Biochemist: A phenylalanine on one of the target's helices lies in the middle of this site, ringed by binder side chains. The target is zinc finger SWIM domain-containing protein 7, and the design is a helical minibinder of 81 residues.

Target sequence: MGSSLVSVAEQLLKDLQRTYSEIKQIPDDLLIALRFVFGPCALQALDLVDQHSVTCVSSPSGRKAFQVLGGSGRLYTCFTSCHYCPCPAFSFTVLRRNESLMCKHLLAVILSQAMGLCQQEQVSDQQMTHILSRQPEAST

Starting binder sequence: SQRLAELEFLLEFARALFRAGPDPATVRRSVDEFIDGMTRRFGMNDERRKRRFRRALHRIFTTPRGRRRMRPMVPLLAQAL

Modelled complex:
């Protein structure tokens, strides 16, 4: 994935955050741009955002993880700090083929944060340790 | 890459549509052809998502405000190539 595309993606996300904070809508020009920079997963990610599928899970120690409820009912724990999602699309399209900037689940987390639409859930530090231990971190 | 090929396809479509003007029937026909091309060449198959994207494209290109907002996005997207 070219560095120019990454720069455009970063600018689009900043524009989305600013615009959404002002009008609480995604203007059509930003929707179109998101679709073409992030690929097919952009519209899939927006569906997940619209369905309130993204939860920011936090614990008293300050640790955070993001849980995304997929269309099949499967729950994916994602980490924005290391750009990781355990789903097959992330493994194949992002890691192996390097053809997408990110999978729909990770993009849904990023969009939900930018739009202020993440559900919030507090868990104990013990529950957080359990959540983190079930989703092995990518070694790279 | 496939992402860059999709972007090239959009830019060609957008430039052609700016040349053709905002007539709603022309825009609808061009948008439908573009969405069909996206489906066949790049795998955009979900009907709800296609409808959302089709509607956005139609609104942008049939109104003076939409065209003014989209026109500067063309060079921004082109810098990714």
């Amino acid at each position: 994935m070219g560095s120019s595309l990454v720069s455009v993606a970063e600018q689009l996300l900043k524009d989305l955050q600013r615009t959404y904070s002002e009008i609480k809508q995604i203007p059509d020009d930003l929707l179109i741009a998101l679709r073409f920079v992030f690929g097919p997963c952009a519209l899939q990610a927006l569906d997940l955002v619209d369905q309130h599928s993204v939860t920011c899970v936090s614990s008293p120690s300050g640790r955070k993880a993001f849980q995304v409820l997929g269309g099949s009912g499967r729950l994916y724990t994602c980490f924005t700090s290391c750009h990781y999602c355990p789903c097959p699309a992330f493994s194949f399209t992002v890691l192996r083929r390097n053809e997408s900037l990110m999978c729909k689940h990770l993009l849904a987390v990023i969009l939900s944060q930018a739009m202020g639409l993440c559900q919030q859930e507090q868990v104990s530090d013990q529950q957080m340790t359990h959540i983190l231990s079930r989703q092995p971190e990518a070694s790279t | 890459s496939q992402r860059l090929a999709e972007l090239e396809f959009l830019l060609e479509f957008a430039r052609a549509l700016f040349r053709a003007g905002p007539d709603p029937a022309t825009v609808r026909r061009s948008v439908d052809e573009f969405i069909d091309g996206m489906t066949r060449r790049f795998g955009m198959n979900d009907e709800r998502r296609k409808r959302r994207f089709r509607r956005a494209l139609h609104r942008i290109f049939t109104t003076p405000r939409g065209r003014r907002r989209m026109r500067p996005m063309v060079p921004l997207l082109a810098q990714a190539l």

Structural biologist: That residue is the target's Phe36. Every structure and every effect on binding here is computed, not measured. Each mutant is compared with the baseline, meaning the best design so far.

Biochemist: How does the binder swap Phe53Gln look for binding?

Structural biologist: Poor; predicted binding deteriorates sharply. Phe53, on the binder's third helix, rests against the target's Ile32, Arg35, Phe36 and Leu43. With glutamine there, the binder cannot be placed reliably. A polar amide probably makes a poor partner for this largely hydrophobic patch.

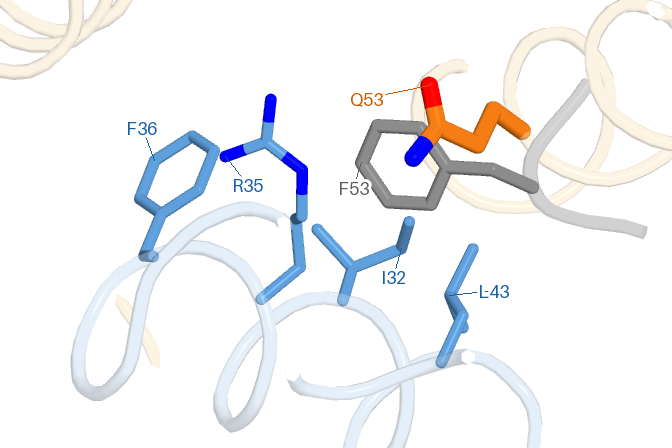
Phe53Gln, with the old side chain in gray, the new one in orange, and target residues Ile32, Arg35, Phe36 and Leu43 in blue. Dashes in these pictures mark polar contacts in a single prediction; the text goes by what most predictions agree on, which may be fewer bonds.

Biochemist: Is the Glu6Val mutant better, worse or the same as the baseline?

Structural biologist: Far worse, by prediction. Glu6, on the binder's first helix, forms a salt bridge with the target's Arg35 and leans on Phe36. Valine has no charge to offer the arginine, which may be why no dependable complex emerges.

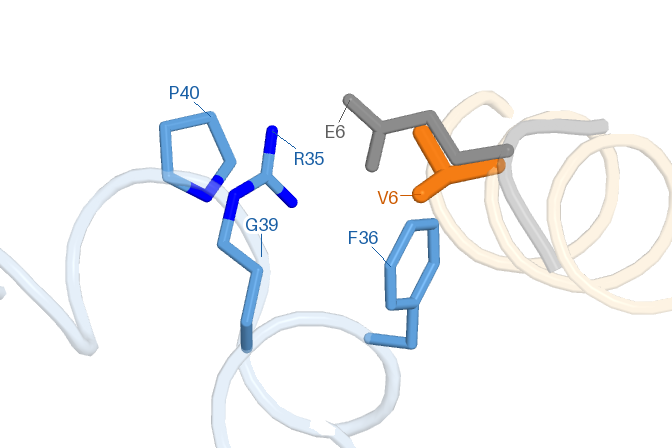
Glu6Val laid onto the baseline's pose, near target Arg35, Phe36, Gly39 and Pro40.

Biochemist: Does Ile60His strengthen binding?

Structural biologist: No, modelled binding gets much weaker. Ile60, on the third helix, touches the target's Asp28, Asp29 and Ile32, whereas the mutant's placement is uncertain. A flat, polar ring may fit there less well than a branched hydrocarbon.

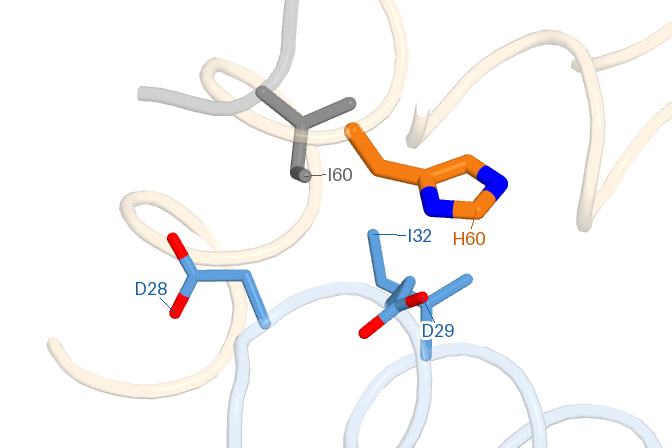
Ile60His beside target Asp28, Asp29 and Ile32.

Biochemist: What happens to binding in the Met73Phe mutant?

Structural biologist: It is predicted to go down a long way. Met73, on the fourth helix, only grazes the target's Asp29 and Ala33, yet the mutant has no convincing bound arrangement. Such light contacts don't explain the loss, though a rigid ring might be too bulky here.

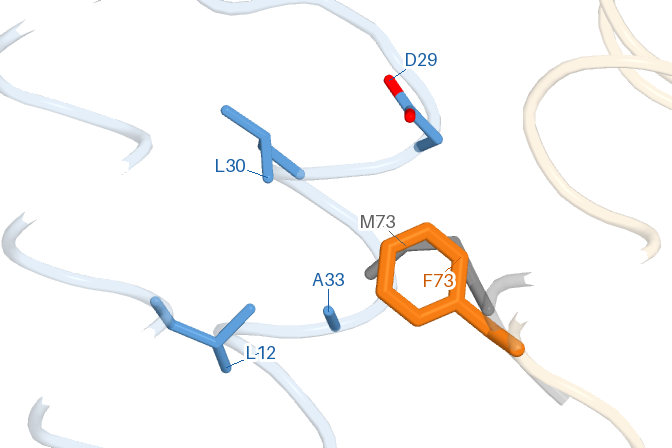
Met73Phe overlaid on the baseline's pose, with target Leu12, Asp29, Leu30 and Ala33.

Biochemist: So if I introduce Arg69Pro, does binding go down?

Structural biologist: Yes, computed binding drops steeply, and the binder's position becomes unclear. Arg69, on the fourth helix, makes a salt bridge with the target's Asp29. Proline removes the charge and also tends to disrupt helices, so either could be responsible.

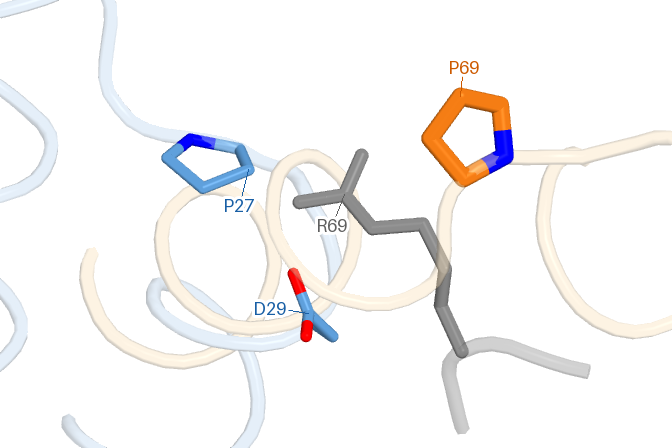
Arg69Pro laid onto the baseline's pose, next to target Pro27 and Asp29.

Biochemist: How does Leu10Val look?

Structural biologist: Poor, with a large predicted loss. Leu10 reaches from the first helix to the target's Phe36. Valine is a carbon shorter and may cover the ring less well, but the mutant's complex is too uncertain to show that.

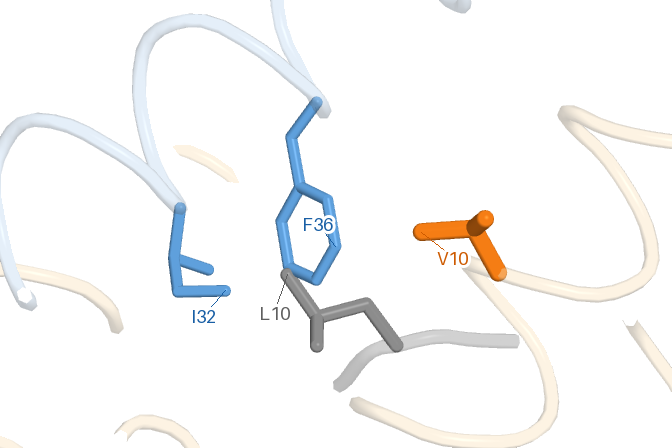
Leu10Val with target Ile32 and Phe36.

Biochemist: Is Ile60Lys better than the baseline, worse or the same?

Structural biologist: Much worse in the prediction, with no settled placement. Lysine might seem a natural partner for the target's Asp28 and Asp29, but the binder's Ile60 also meets the target's Ile32. Taken with the histidine result, this suggests that nonpolar shape matters more here than matching charge.

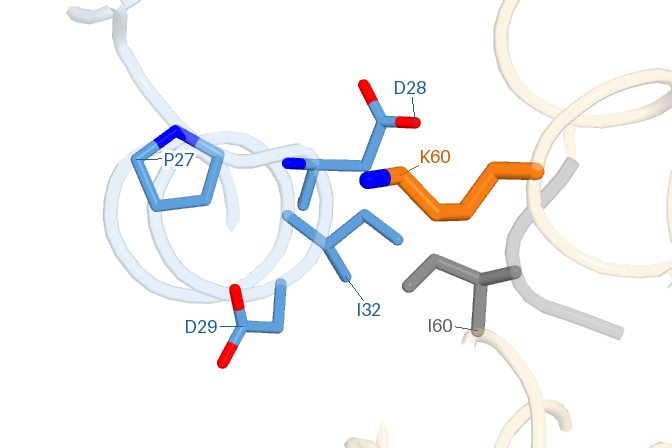
Ile60Lys overlaid on the baseline's pose, among target Pro27, Asp28, Asp29 and Ile32.

Biochemist: Does Ala80Glu strengthen binding?

Structural biologist: No, binding is expected to get far weaker. Ala80, at the end of the fourth helix, sits against the target's Leu5. The mutant gives no trustworthy complex, plausibly because it pushes a larger, charged group toward a hydrophobic surface.

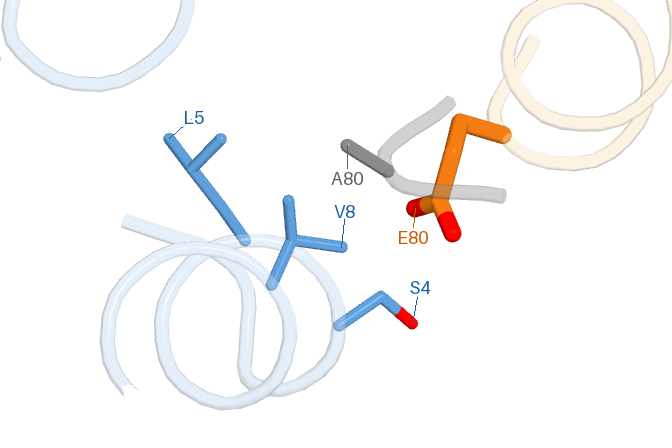
Ala80Glu laid onto the baseline's pose, by target Ser4, Leu5 and Val8.

Biochemist: What happens with Arg59Tyr?

Structural biologist: Predicted binding falls heavily. Arg59, on the third helix, pairs with the target's Asp28, and neutral tyrosine cannot replace that salt bridge. This is the likely cause, although the mutant's contacts can't be read with confidence.

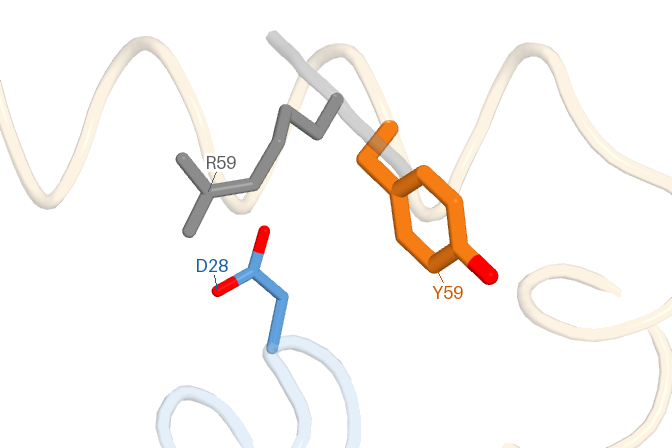
Arg59Tyr opposite target Asp28.

Biochemist: If I introduce Phe53Met, does binding go down?

Structural biologist: No, it goes up greatly in the prediction, and this mutant becomes the baseline. Methionine keeps the contacts with the target's Ile32, Arg35 and Phe36 while giving up Leu43. Elsewhere, the binder's Arg69 gains the target's Pro27, and its Met73 settles against the target's Leu12 and Asp29, while its Ile60 and Met70 come away from Ile32. Methionine is hydrophobic, unlike glutamine, and slimmer and more flexible than phenylalanine, so it may fill the patch while letting the fourth helix seat better.

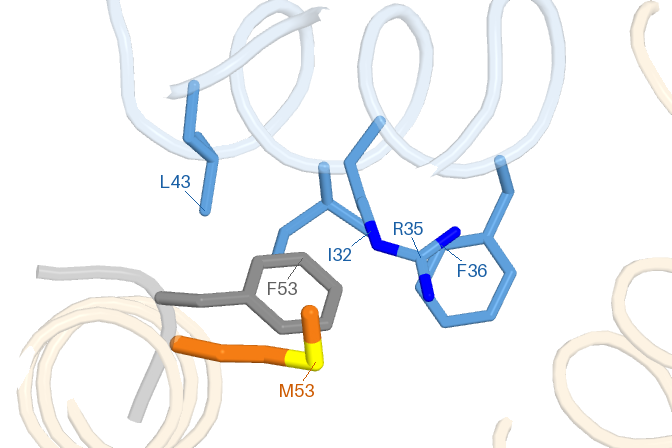
Phe53Met among target Ile32, Arg35, Phe36 and Leu43.

Biochemist: With Met53 in place, how does Leu10Val look?

Structural biologist: Poor; modelled binding deteriorates badly. Leu10 now touches both Ile32 and Phe36 of the target, and valine keeps only Phe36. The binder's Glu6, Met38 and Met53 all lose their hold on that ring, although its Ile60 and Met70 regain Ile32. Leucine seems to support the whole cluster around Phe36.

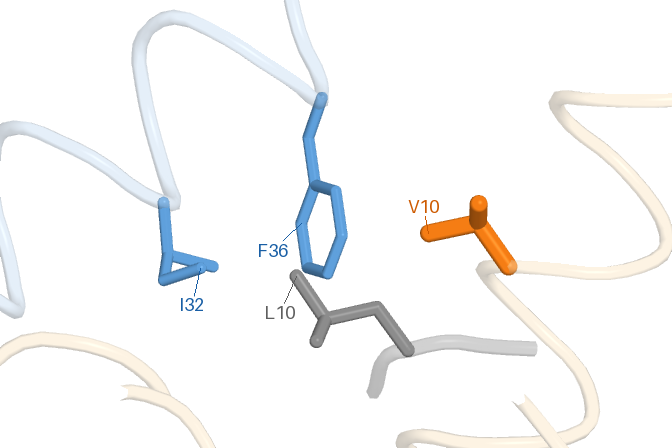
Leu10Val in the Met53 design, with target Ile32 and Phe36.

Biochemist: Is Leu10Ile better, worse or the same?

Structural biologist: Far worse, as computed. Isoleucine also keeps the target's Phe36 and misses Ile32, and the same three binder residues leave the ring. The binder's Leu77 picks up Phe36, and its Ile60 and Met70 return to Ile32, without making up the loss. Since leucine and isoleucine are isomers, the trouble is probably branching next to the backbone, which valine shares.

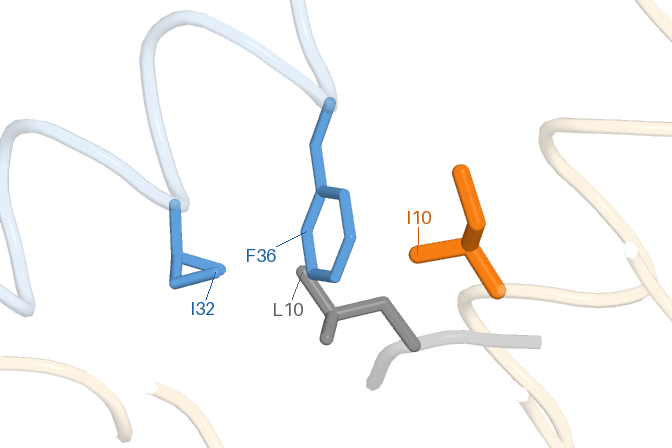
Leu10Ile facing target Ile32 and Phe36.

Biochemist: Does Arg49Glu strengthen binding?

Structural biologist: Yes, it strengthens predicted binding, and Glu49 joins Met53 in the baseline. Before the swap, Arg49 on the third helix lies against the target's Leu43. Glutamate keeps that contact and adds a salt bridge with the target's Arg35, while the binder's Arg52 loses touch with the target's Leu31. Replacing a positive charge with a negative one near Arg35 is the likely benefit.

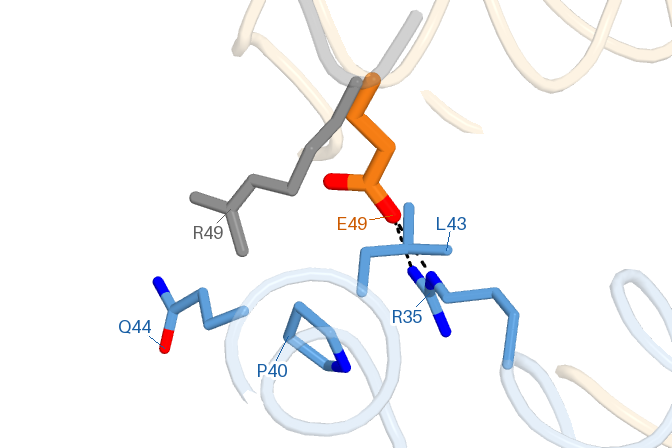
Arg49Glu with target Arg35, Pro40, Leu43 and Gln44.

Biochemist: What happens to binding with Ile60His on this baseline?

Structural biologist: It is expected to go down. Histidine touches the target's Asp28 and Asp29 just as isoleucine does, so the contacts don't account for the decline. The result does fit a preference for a nonpolar side chain here.

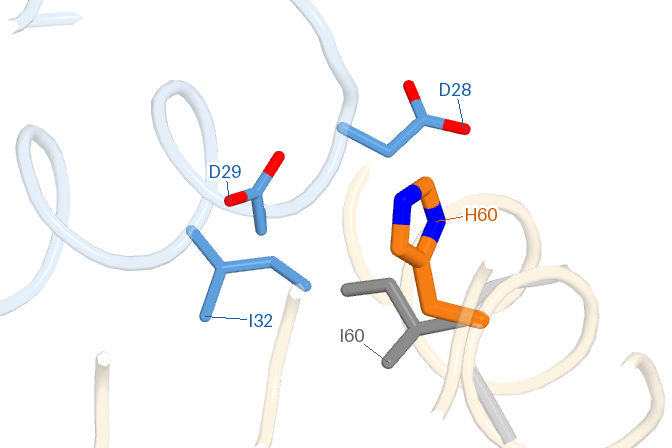
Ile60His in the Glu49 and Met53 design, near target Asp28, Asp29 and Ile32.

Biochemist: And if I introduce Leu10Ile now, does binding go down?

Structural biologist: Yes, it drops in the prediction. Isoleucine again keeps the target's Phe36 and loses Ile32. On the same helix, the binder's Glu6 slips off Phe36, and its Arg3 leaves the target's Val37 and Gly39. The altered branching appears to disturb how the first helix lies.

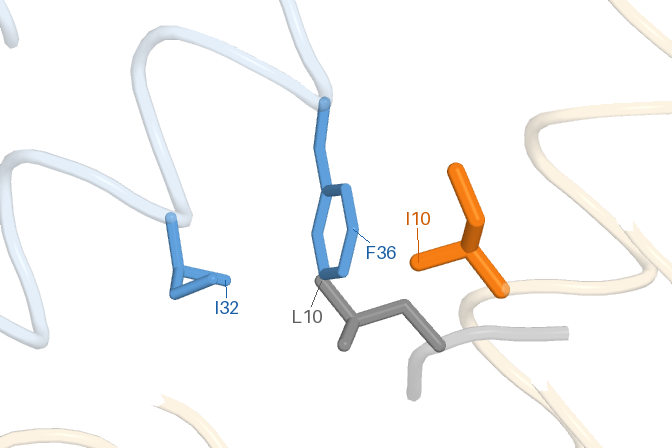
Leu10Ile in the Glu49 and Met53 design, beside target Ile32 and Phe36.

Biochemist: How does Ala80Ser look for binding?

Structural biologist: Unremarkable, with predicted binding about unchanged, so alanine stays. Ala80 now meets the target's Leu5 and Val8, and serine retains only Leu5. Set beside the glutamate mutant, this suggests that a small, uncharged residue is enough.

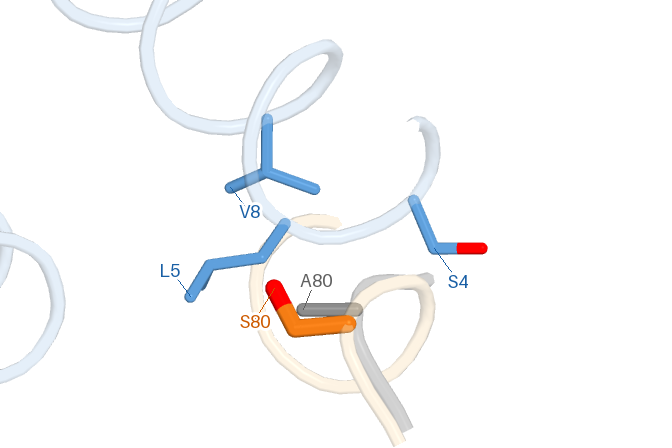
Ala80Ser next to target Ser4, Leu5 and Val8.

Biochemist: Is Arg69Lys better, worse or the same as the baseline?

Structural biologist: About the same, as modelled, and the swap isn't kept. Lysine preserves both the contact with the target's Pro27 and the salt bridge with Asp29, though the binder's Ile60 loses touch with that aspartate. Unlike proline, lysine is positive and comfortable in a helix, which probably lets it stand in.

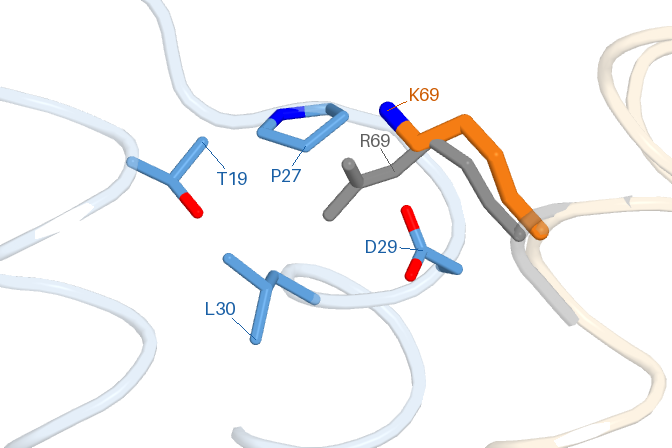
Arg69Lys with target Thr19, Pro27, Asp29 and Leu30.

Biochemist: Does Met44Tyr strengthen binding?

Structural biologist: No, computed binding stays about the same, and so the baseline stands. Met44, in a binder loop, only brushes the target's Arg35, and tyrosine just skims Arg35 and Leu43. The binder's Glu49 also loses its contact and salt bridge with Arg35 at no evident cost. The benefit of Arg49Glu may therefore owe more to the local charge balance than to that one ion pair.

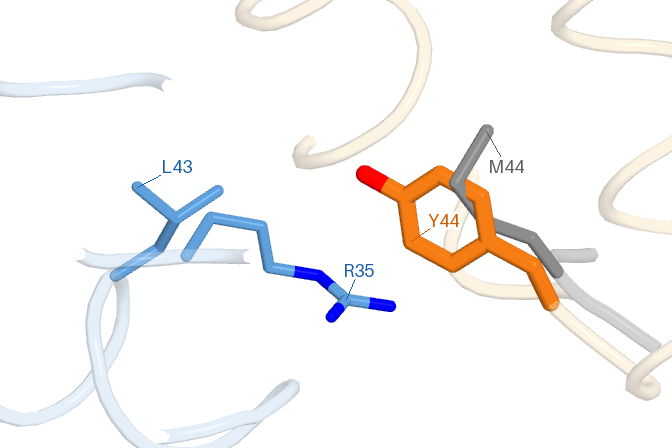
Met44Tyr near target Arg35 and Leu43.

Biochemist: What happens in the Met73Asn mutant?

Structural biologist: Predicted binding stays roughly put, and methionine is retained. In this baseline, Met73 lies against the target's Leu12, Asp29, Leu30 and Ala33. Asparagine trades that packing for a hydrogen bond to Asp29, which may compensate. A smaller residue seems easier to accommodate than phenylalanine, though that comparison spans different baselines.

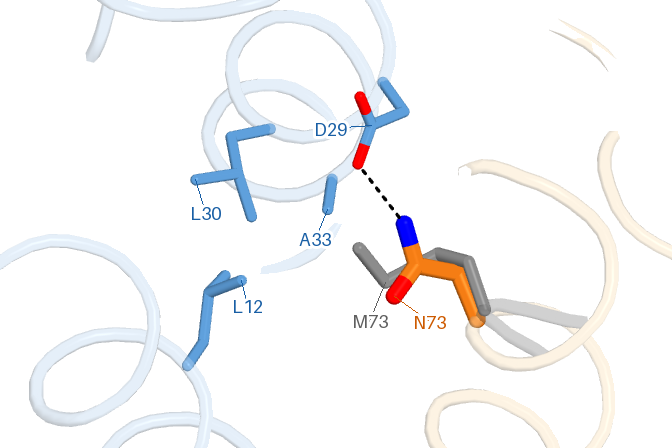
Met73Asn among target Leu12, Asp29, Leu30 and Ala33.

Biochemist: Which design comes out best overall?

Structural biologist: The one carrying Phe53Met and Arg49Glu, which is predicted to bind far better than the start and has a confidently modelled interface.

Its sequence: SQRLAELEFLLEFARALFRAGPDPATVRRSVDEFIDGMTRRFGMNDEREKRRMRRALHRIFTTPRGRRRMRPMVPLLAQAL

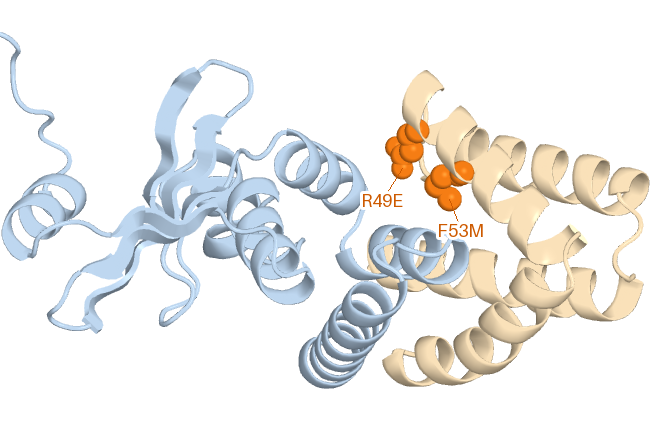
The whole final complex, with the target in pale blue, the binder in pale orange, and the changed side chains Glu49 and Met53 as orange spheres.

Biochemist: So what does this target want from a binder?

Structural biologist: The predictions favor a closely fitted hydrophobic center over the target's Phe36 and Ile32, supplied by the binder's Leu10, Phe34, Met38, Met53, Ala56 and Leu57. Of these, only positions 10 and 53 are varied, and shape appears to count at both. Position 10 prefers leucine to valine or isoleucine, and position 53 prefers flexible methionine to phenylalanine or polar glutamine. Nearby, position 60 does better with isoleucine than with histidine or lysine, despite its acidic neighbors on the target.

Around that center, they favor complementary charges: glutamates at binder positions 6 and 49 for the target's Arg35, arginine at 59 for its Asp28, and arginine or lysine at 69 for its Asp29. The binder's Arg48 and Arg52 also pair with the target's Asp47, though no mutant tests them.

There is some latitude for tyrosine at binder position 44, asparagine at 73 and serine at 80. The changes to avoid, on these predictions, are branching next to the backbone at 10, polar residues at 53 or 60, loss of charge at 6 or 59, proline at 69, a bulky ring at 73 and a large acidic side chain at 80.